# Nanobody design review: enoyl-CoA hydratase

The target is an enoyl-CoA hydratase from unclassified Betaproteobacteria.

Target sequence: MSLIVEKRGAVGWIVLNQPQKRNAINDAMWRGIPEAMARFDADREVRCVAFRGAGTEAFASGADISEFAKIRAERAAVAHYDDLLDRVLHSIQGSPKPSVAMIYGFCMGGGLEIALACDLRYCGRSGQFGIPAAKLGLAYSIEGHKRLLETVGHARAREIMFLGRRYPAEEALAMGLVHKVLADENLQGFVEDVIKTLVENAPLSIANSKTQIEEYVKACGAADQARMQAAIERCAKSADYEEGRRAFMEKRKPRFTGS

Starting nanobody, numbered sequentially rather than by an antibody scheme: QVQLQESGGGLVQAGGSLRLSCAASGTIVSDNDMGWYRQAPGKERELVASILTDGTTRYADSVKGRFTISRDNAKNTVYLQMNSLKPEDTAVYYCAVDLPDLWFLADGYRYWGQGTQVTVSS

A model of the two together, with the target as the first chain:
Amino acid sequence: MSLIVEKRGAVGWIVLNQPQKRNAINDAMWRGIPEAMARFDADREVRCVAFRGAGTEAFASGADISEFAKIRAERAAVAHYDDLLDRVLHSIQGSPKPSVAMIYGFCMGGGLEIALACDLRYCGRSGQFGIPAAKLGLAYSIEGHKRLLETVGHARAREIMFLGRRYPAEEALAMGLVHKVLADENLQGFVEDVIKTLVENAPLSIANSKTQIEEYVKACGAADQARMQAAIERCAKSADYEEGRRAFMEKRKPRFTGS
Amino acid sequence: QVQLQESGGGLVQAGGSLRLSCAASGTIVSDNDMGWYRQAPGKERELVASILTDGTTRYADSVKGRFTISRDNAKNTVYLQMNSLKPEDTAVYYCAVDLPDLWFLADGYRYWGQGTQVTVSS
């Protein structure tokens, strides 16, 4: 299977699985990610979604150009690709659950966009990042530009998009593409610790923060005040909010259920 | 025109060592990502080791600690030092180069050498 979707306790894992092609993302993978996110979103036992590539050569090298050429017989191949990408990005960004990208090696183009859609990104020293649209003559998607801008600011986004350069892990950290760089042998253990913390924290509090952050990073005039207020109310009226207050007063660890 | 020429393969007993060389012409090894791949009979070609333009090296788990990739920029050559060889290392070994502007495309812009046979007898 080119996309592996596995529930591992409270964590939903999504693995980009074309290691012989540096995990290039084919049509089945693009379509499968929103389906996987919907399943994990509906599963009350899943508290966090995690993404990785198979092996350690790449997270994802980008779209599978050989498969892209096969579907080009349709006149709107570029619009089709952008639609698939937009649905993936929206499924990750719109999920009430936190998402983590664990990145070894190449994280390029559409692969980098998946990672940017995740809430958190950690990479090994092997990490290599970039968006080569300008080198390919591609008009990169509206949502792709927006997410990049939101993450690194307009100055870095211009360099990344205009030059199509590849950035090693330490440069990616300096520009804000990733949260932390670790030695490759330490990355998995670190990400597992992050996931453990996410799983233990209050799900509705995390969902509230994610919703508010997403709304504020939208372009001016696009923020949906009613949606942000609803997220606040869901968190404030939750049993978890009461549990958190009670656990604090009782000097014990709270037990959050997501309700 | 990019050309890669592998050498140094052959027959070796288990536990032995070989050093593979990949001489490049039409491109500069220090300007590109370079790699060694292998293909055993009935199996898909797999990455063995790579060295990126920034000097980052990577190894397949099955060879880590036994194989070392390096390059000599003055000779425009990439090497694979293979130590503690095992019968399962038997394969045709290929040198590959990814062009710096196009390496990220799945499989359409990588150049391969002709391959060199490595046979490890028990």

All structures and binding effects reported here are predictions, not measurements.

## 1. Candidate T56V/R58M

Scoring T56V/R58M suggests better binding to the target. In CDR2, R58 hydrogen-bonds to the backbone of target T56 and E57. M58 gives that up but keeps contact with target E57 and S126 and adds G105 and F106, while V56 settles against target S126. Binder Y37 and Y59 gain hydrogen bonds to target E57 and T56, respectively. Nonpolar packing plausibly suits this patch, though neither swap is isolated. Both carry forward.

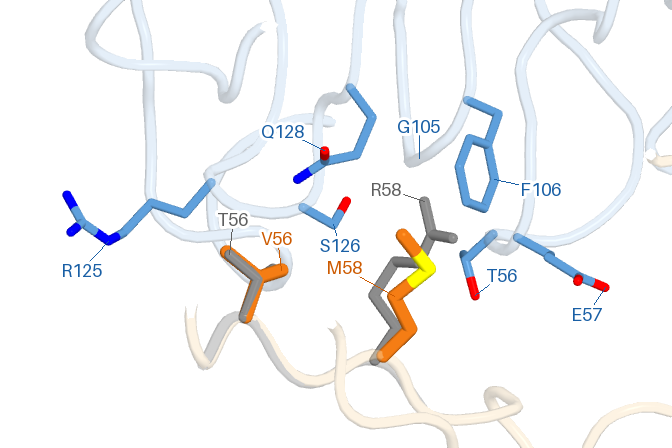
T56V/R58M near target T56, E57, F106 and S126, with the old binder laid onto the new pose, old side chains gray, new ones orange and target residues blue. The close-ups each come from a single predicted structure, whose polar contacts are dashed; a bond that most other predictions lack is treated as absent in the text.

## 2. Candidate M58H

Engagement of the target by the M58H variant is predicted to wane sharply. Histidine hydrogen-bonds to the target T56 backbone but loses G105, F106 and S126, and the bonds from binder Y37 and Y59 disappear. A short, polar ring seems a poor substitute for methionine's flexible reach. M58 stays.

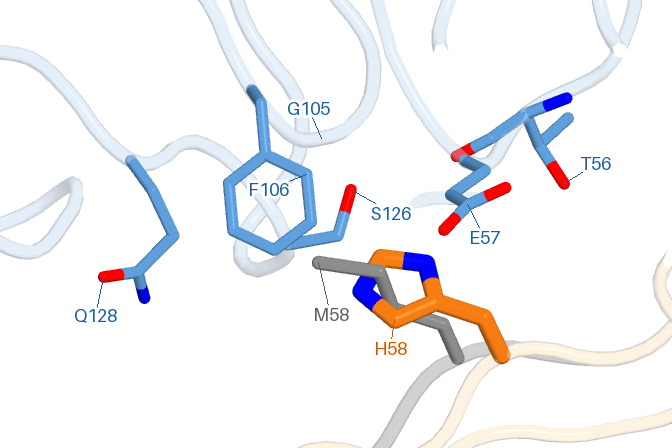
M58H beside target T56, E57, G105, F106 and S126.

## 3. Candidate D54N/D98A/L102Y/G108A

Following D54N/D98A/L102Y/G108A, the complex shows improved predicted binding. In CDR3, L102 only grazes target R252, whereas Y102 lies against target L136 and F248, a hydrophobic surface suited to an aromatic ring. N54 gives up a hydrogen bond to target Q128, A98 loses a salt bridge to target R22, and A108 just brushes R22. Binder L105 gains a backbone hydrogen bond to that arginine, and binder R110 no longer sits near its like charge. Credit cannot be divided, and all four swaps join the best design so far.

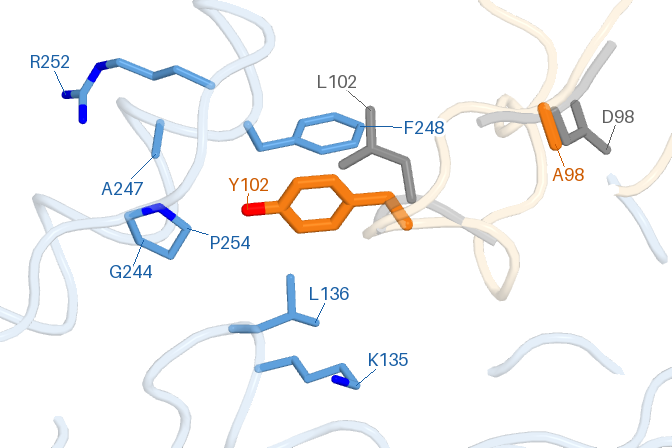
L102Y and D98A with target L136, F248 and R252.

## 4. Candidate L99D

Variant L99D, scored against the target, gives a predicted gain in affinity. In CDR3, L99 touches target F248, while D99 has no lasting target contact, so the contacts do not explain the gain. The swap carries forward.

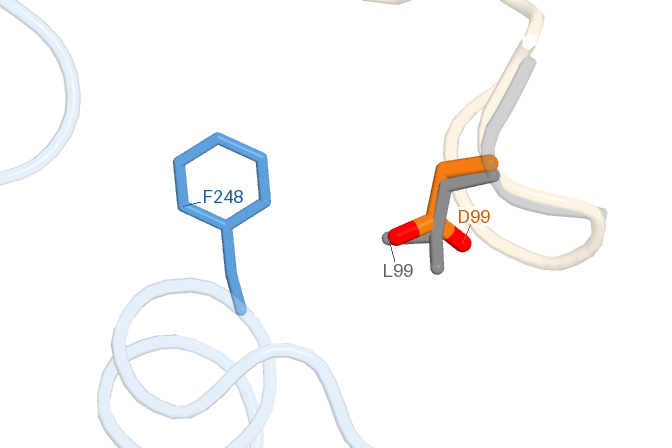
L99D with target F248.

## 5. Candidate D33G/D101E/Y102L/Y109W

Scoring D33G/D101E/Y102L/Y109W suggests much poorer binding. The candidate cannot be placed reliably on the target, so its contacts are unknown. The swaps remove the CDR1 salt bridge from D33 to target R166, along with the Y102 side chain, whose contacts include target L136, F248 and the R252 backbone. Either loss could matter, as could the changes at D101, by target K253, and Y109, near target R22. None is kept.

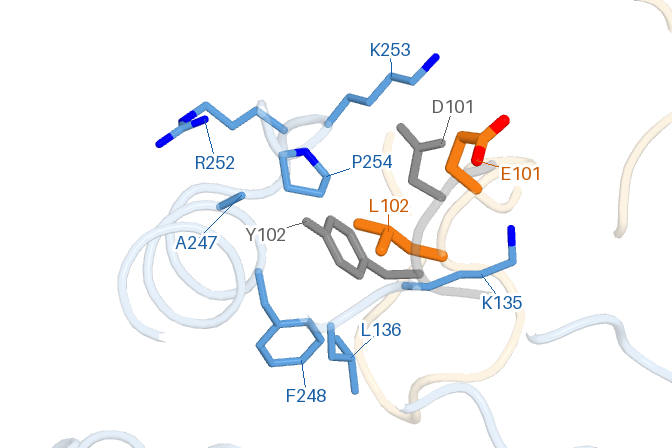
Y102L and D101E with target L136, F248, R252 and K253.

## 6. Candidate L52M/Y102V/D107E/Y111F

Engagement by the L52M/Y102V/D107E/Y111F variant is predicted to fall steeply. M52 keeps target F106 but loses Q128, and V102, probably too short, holds none of the tyrosine's contacts. Binder positions 107 and 111 make no stable contact before or after, which points to 52 and 102 without separating them. The swaps are dropped.

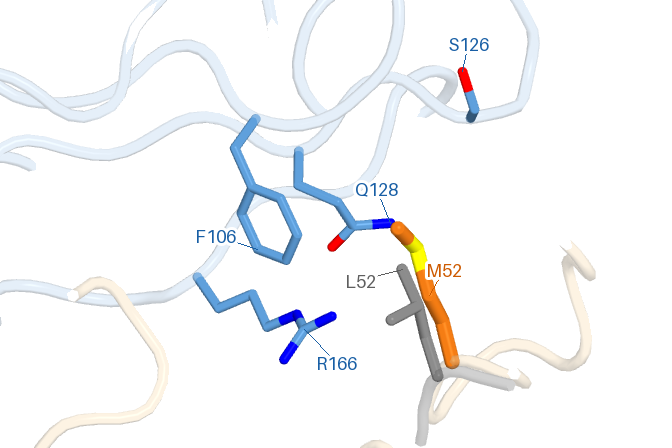
L52M near target F106 and Q128.

## 7. Candidate I28T/T53V/D107N/Y109R

Following I28T/T53V/D107N/Y109R, the complex shows impaired predicted binding. V53 still touches target R166 but lacks threonine's hydroxyl and its hydrogen bond. R109 reaches target K251, while binder R110 moves near target R22 and binder L105 loses its backbone bond to R22. Positions 28 and 107 remain off the target. Lost hydrogen bonds and crowded positive charge are both plausible causes. Nothing carries forward.

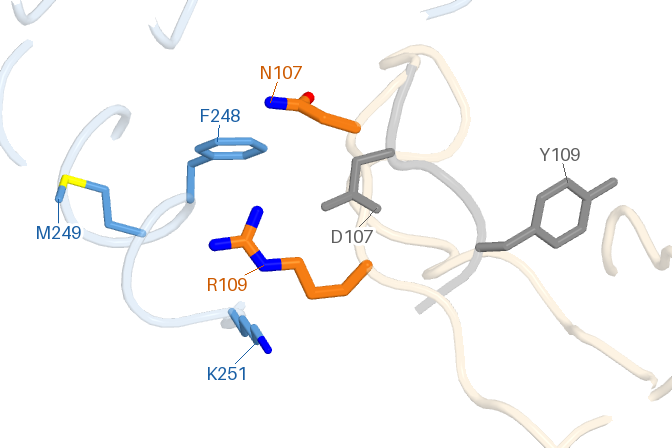
Y109R and D107N with target F248, M249 and K251, the old binder laid onto the new pose.

## 8. Candidate Y111S

Variant Y111S, scored against the target, gives essentially no change in predicted affinity. Neither side chain holds a target contact, so this CDR3 position appears tolerant. The best design so far keeps Y111.

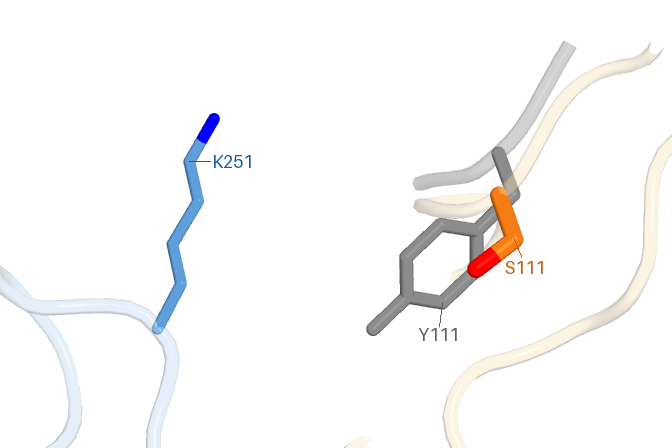
Y111S with target K251.

## 9. Candidate F104S/D107Q

Scoring F104S/D107Q suggests far weaker binding. In CDR3, F104 rests against target M108, P132 and L136. Serine keeps the first two but loses L136. Q107 now meets target F248 and binder L105 picks up L136, evidently without compensating. Removing a large ring from a hydrophobic patch is the likelier cause, though it is not tested alone. Both swaps are dropped.

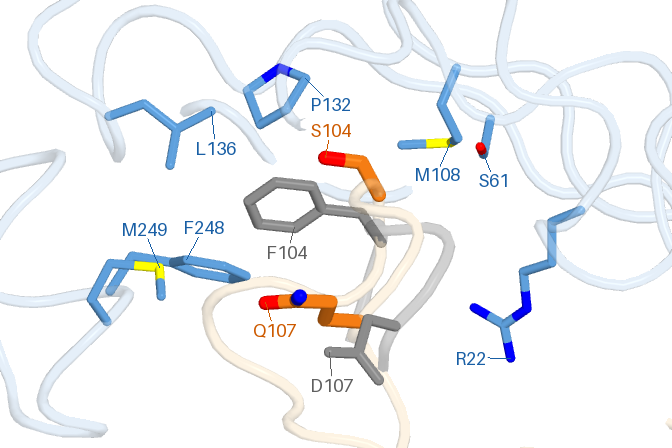
F104S and D107Q with target M108, P132, L136 and F248.

## 10. Candidate L52Q

Engagement by the L52Q variant is predicted to wane markedly. Leucine fits against target F106 and Q128, whereas glutamine only skims these and target S126 and R166. This single swap suggests that the aromatic surface of F106 needs a nonpolar partner. L52 stays.

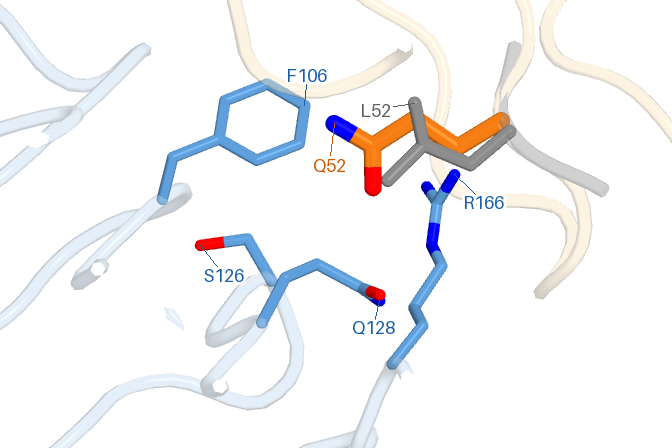
L52Q among target F106, S126, Q128 and R166.

## 11. Candidate W103M

Following W103M, the complex shows severely impaired predicted binding. In CDR3, W103 spans target F106, M108 and R166, and its backbone hydrogen-bonds to target R22. Methionine touches R22 and F106 but loses the rest, including that bond. A new salt bridge from binder D101 to target K135 does not rescue it. A broad, flat ring seems necessary, and W103 stays.

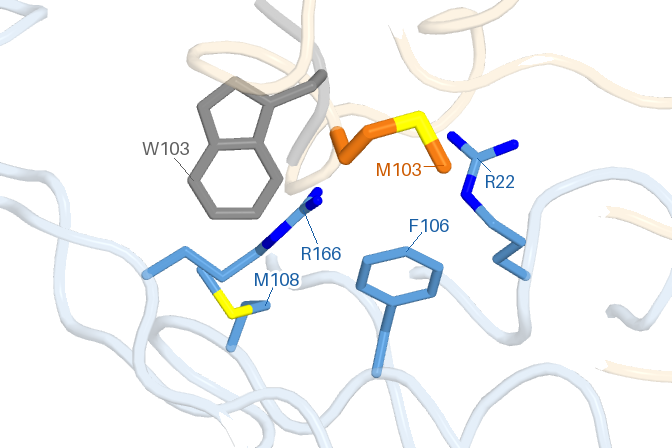
W103M with target R22, F106, M108 and R166.

## 12. Candidate W103Y

Variant W103Y, scored against the target, gives a predicted loss in affinity, milder than with methionine. Tyrosine keeps tryptophan's partners and backbone bond, but the neighbors rearrange: binder F104 trades target L136 for F106 and a backbone bond to R22, and binder L52 loses F106. An aromatic ring apparently does part of the job, with the larger indole fitting best. W103 is retained.

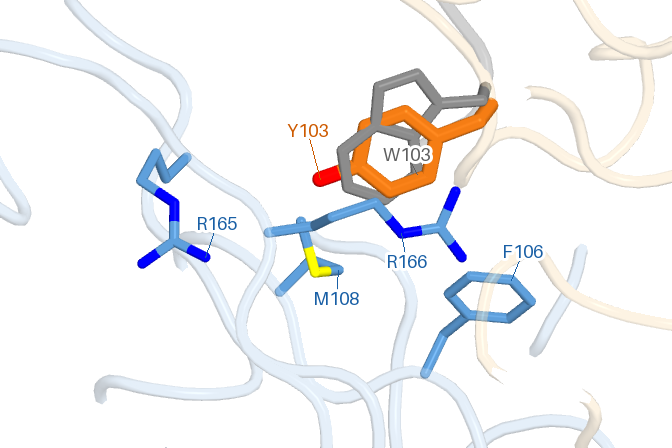
W103Y with target F106, M108 and R166.

## 13. Candidate L52F/A108E

Scoring L52F/A108E suggests substantially poorer binding. F52 still meets target F106 and Q128, and E108 forms a salt bridge with target R22. However, the binder shifts, separating its V56 from target S126, Y102 from target L136 and L105 from target I65. The bulkier ring or the new charge pair may displace it, and fresh hydrogen bonds to target T56 do not offset the cost. Neither swap is kept.

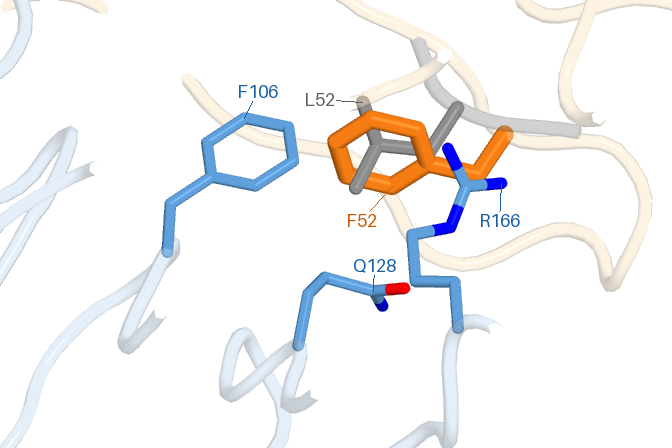
L52F beside target F106, Q128 and R166.

## 14. Candidate V56R/D107E/Y109L/R110Q

Engagement by the V56R/D107E/Y109L/R110Q variant is predicted to drop sharply. No trustworthy binding arrangement emerges, so the cause is unresolved. The swaps put a long, charged side chain where V56 meets target S126 and replace R110, which lies against target K251. D107 and Y109 have little or no contact to lose. The best design so far stands.

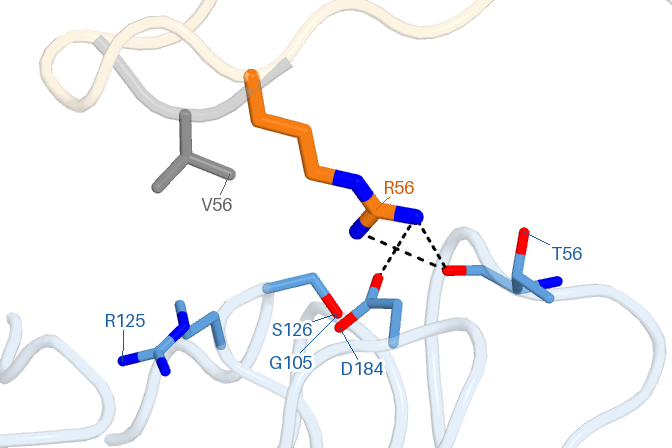
V56R near target R125, S126 and D184.

## 15. Candidate N54Q/V56Q/F104V/Y111G

Following N54Q/V56Q/F104V/Y111G, the complex shows greatly impaired predicted binding. V104 leaves target M108, P132 and L136 for F248, and binder L105 loses its backbone bond to target R22. Q56 exchanges contact with target S126 for a hydrogen bond to the R125 backbone. Q54 remains peripheral and G111 remains off the target. The result fits a need for the F104 ring, although Q56 may contribute. All four swaps are dropped.

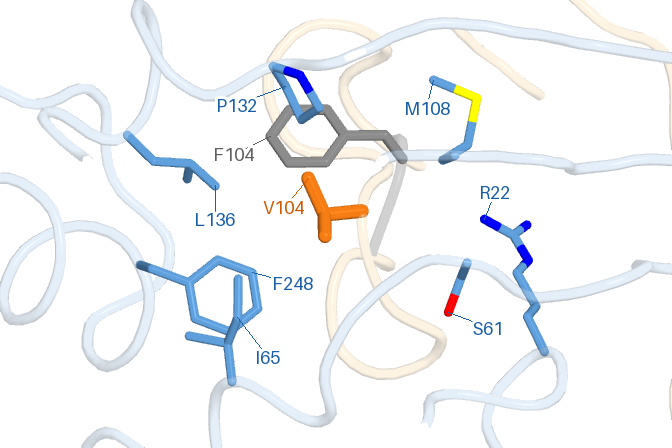
F104V with target M108, P132, L136 and F248.

## 16. Candidate A108G

Variant A108G, scored against the target, gives about the same predicted affinity. Both residues merely brush target R22, suggesting that the methyl group added in candidate 3 contributes little. Binder L52 also loses contact with target F106 at no clear cost, a caution against reading too much into any one contact. A108 stays.

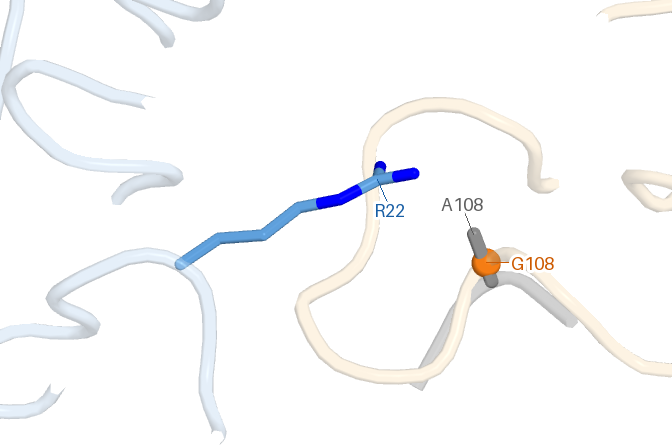
A108G beside target R22.

## 17. Candidate V56S

Scoring V56S suggests poorer binding. Valine sits against target S126, while the smaller, polar serine only grazes target R125 and S126. Binder N54 gains contact with target P168, but valine's branched, nonpolar bulk seems worth more. V56 stays.

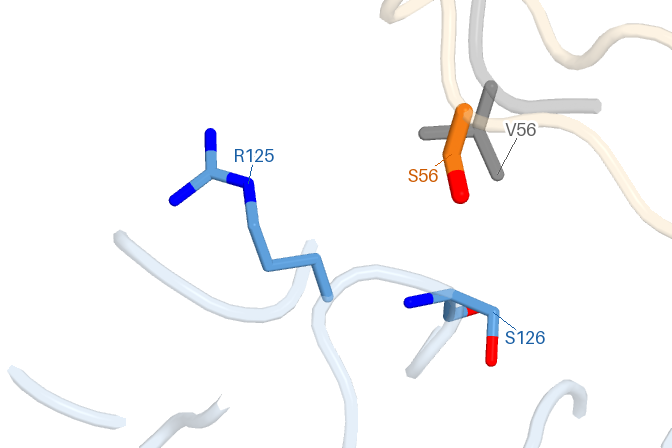
V56S next to target R125 and S126.

## The best design and what the predictions favor

The best design is candidate 4, carrying D54N/T56V/R58M/D98A/L99D/L102Y/G108A. It is predicted to bind far better than the starting nanobody, with moderate confidence in the modelled interface.

Final sequence: QVQLQESGGGLVQAGGSLRLSCAASGTIVSDNDMGWYRQAPGKERELVASILTNGVTMYADSVKGRFTISRDNAKNTVYLQMNSLKPEDTAVYYCAVADPDYWFLADAYRYWGQGTQVTVSS

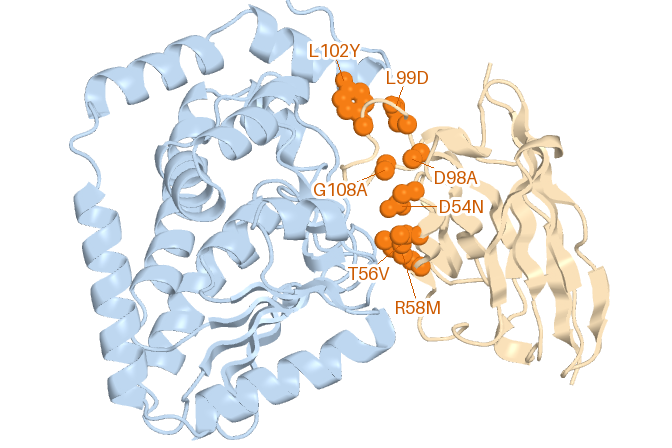
The whole final complex, with the target pale blue, the binder pale orange and side chains that differ from the start as orange spheres.

The predictions favor an aromatic CDR3 core. Binder W103, against target F106, M108 and R166, has direct support from single swaps. Y102 against target L136 and F248, and F104 against target M108, P132 and L136, are supported only by combined swaps. Binder L105 adds contact with target I65 and F248, and the backbones of W103 and L105 hydrogen-bond to target R22.

In CDR2, the predictions favor medium-sized nonpolar side chains: L52 by target F106 and Q128, V56 by target S126, and M58 by target E57. Binder D33 and T53 give target R166 a charged partner and a hydrogen-bonding one, and both look worth keeping, though neither is tested alone. Aspartate is preferred to leucine at binder position 99 for reasons the contacts do not reveal, while position 108 tolerates glycine and 111 tolerates serine.

The predictions argue against shrinking the CDR3 aromatics, placing polar residues at binder positions 52, 56 or 58, and trading established nonpolar packing for a new hydrogen bond or salt bridge.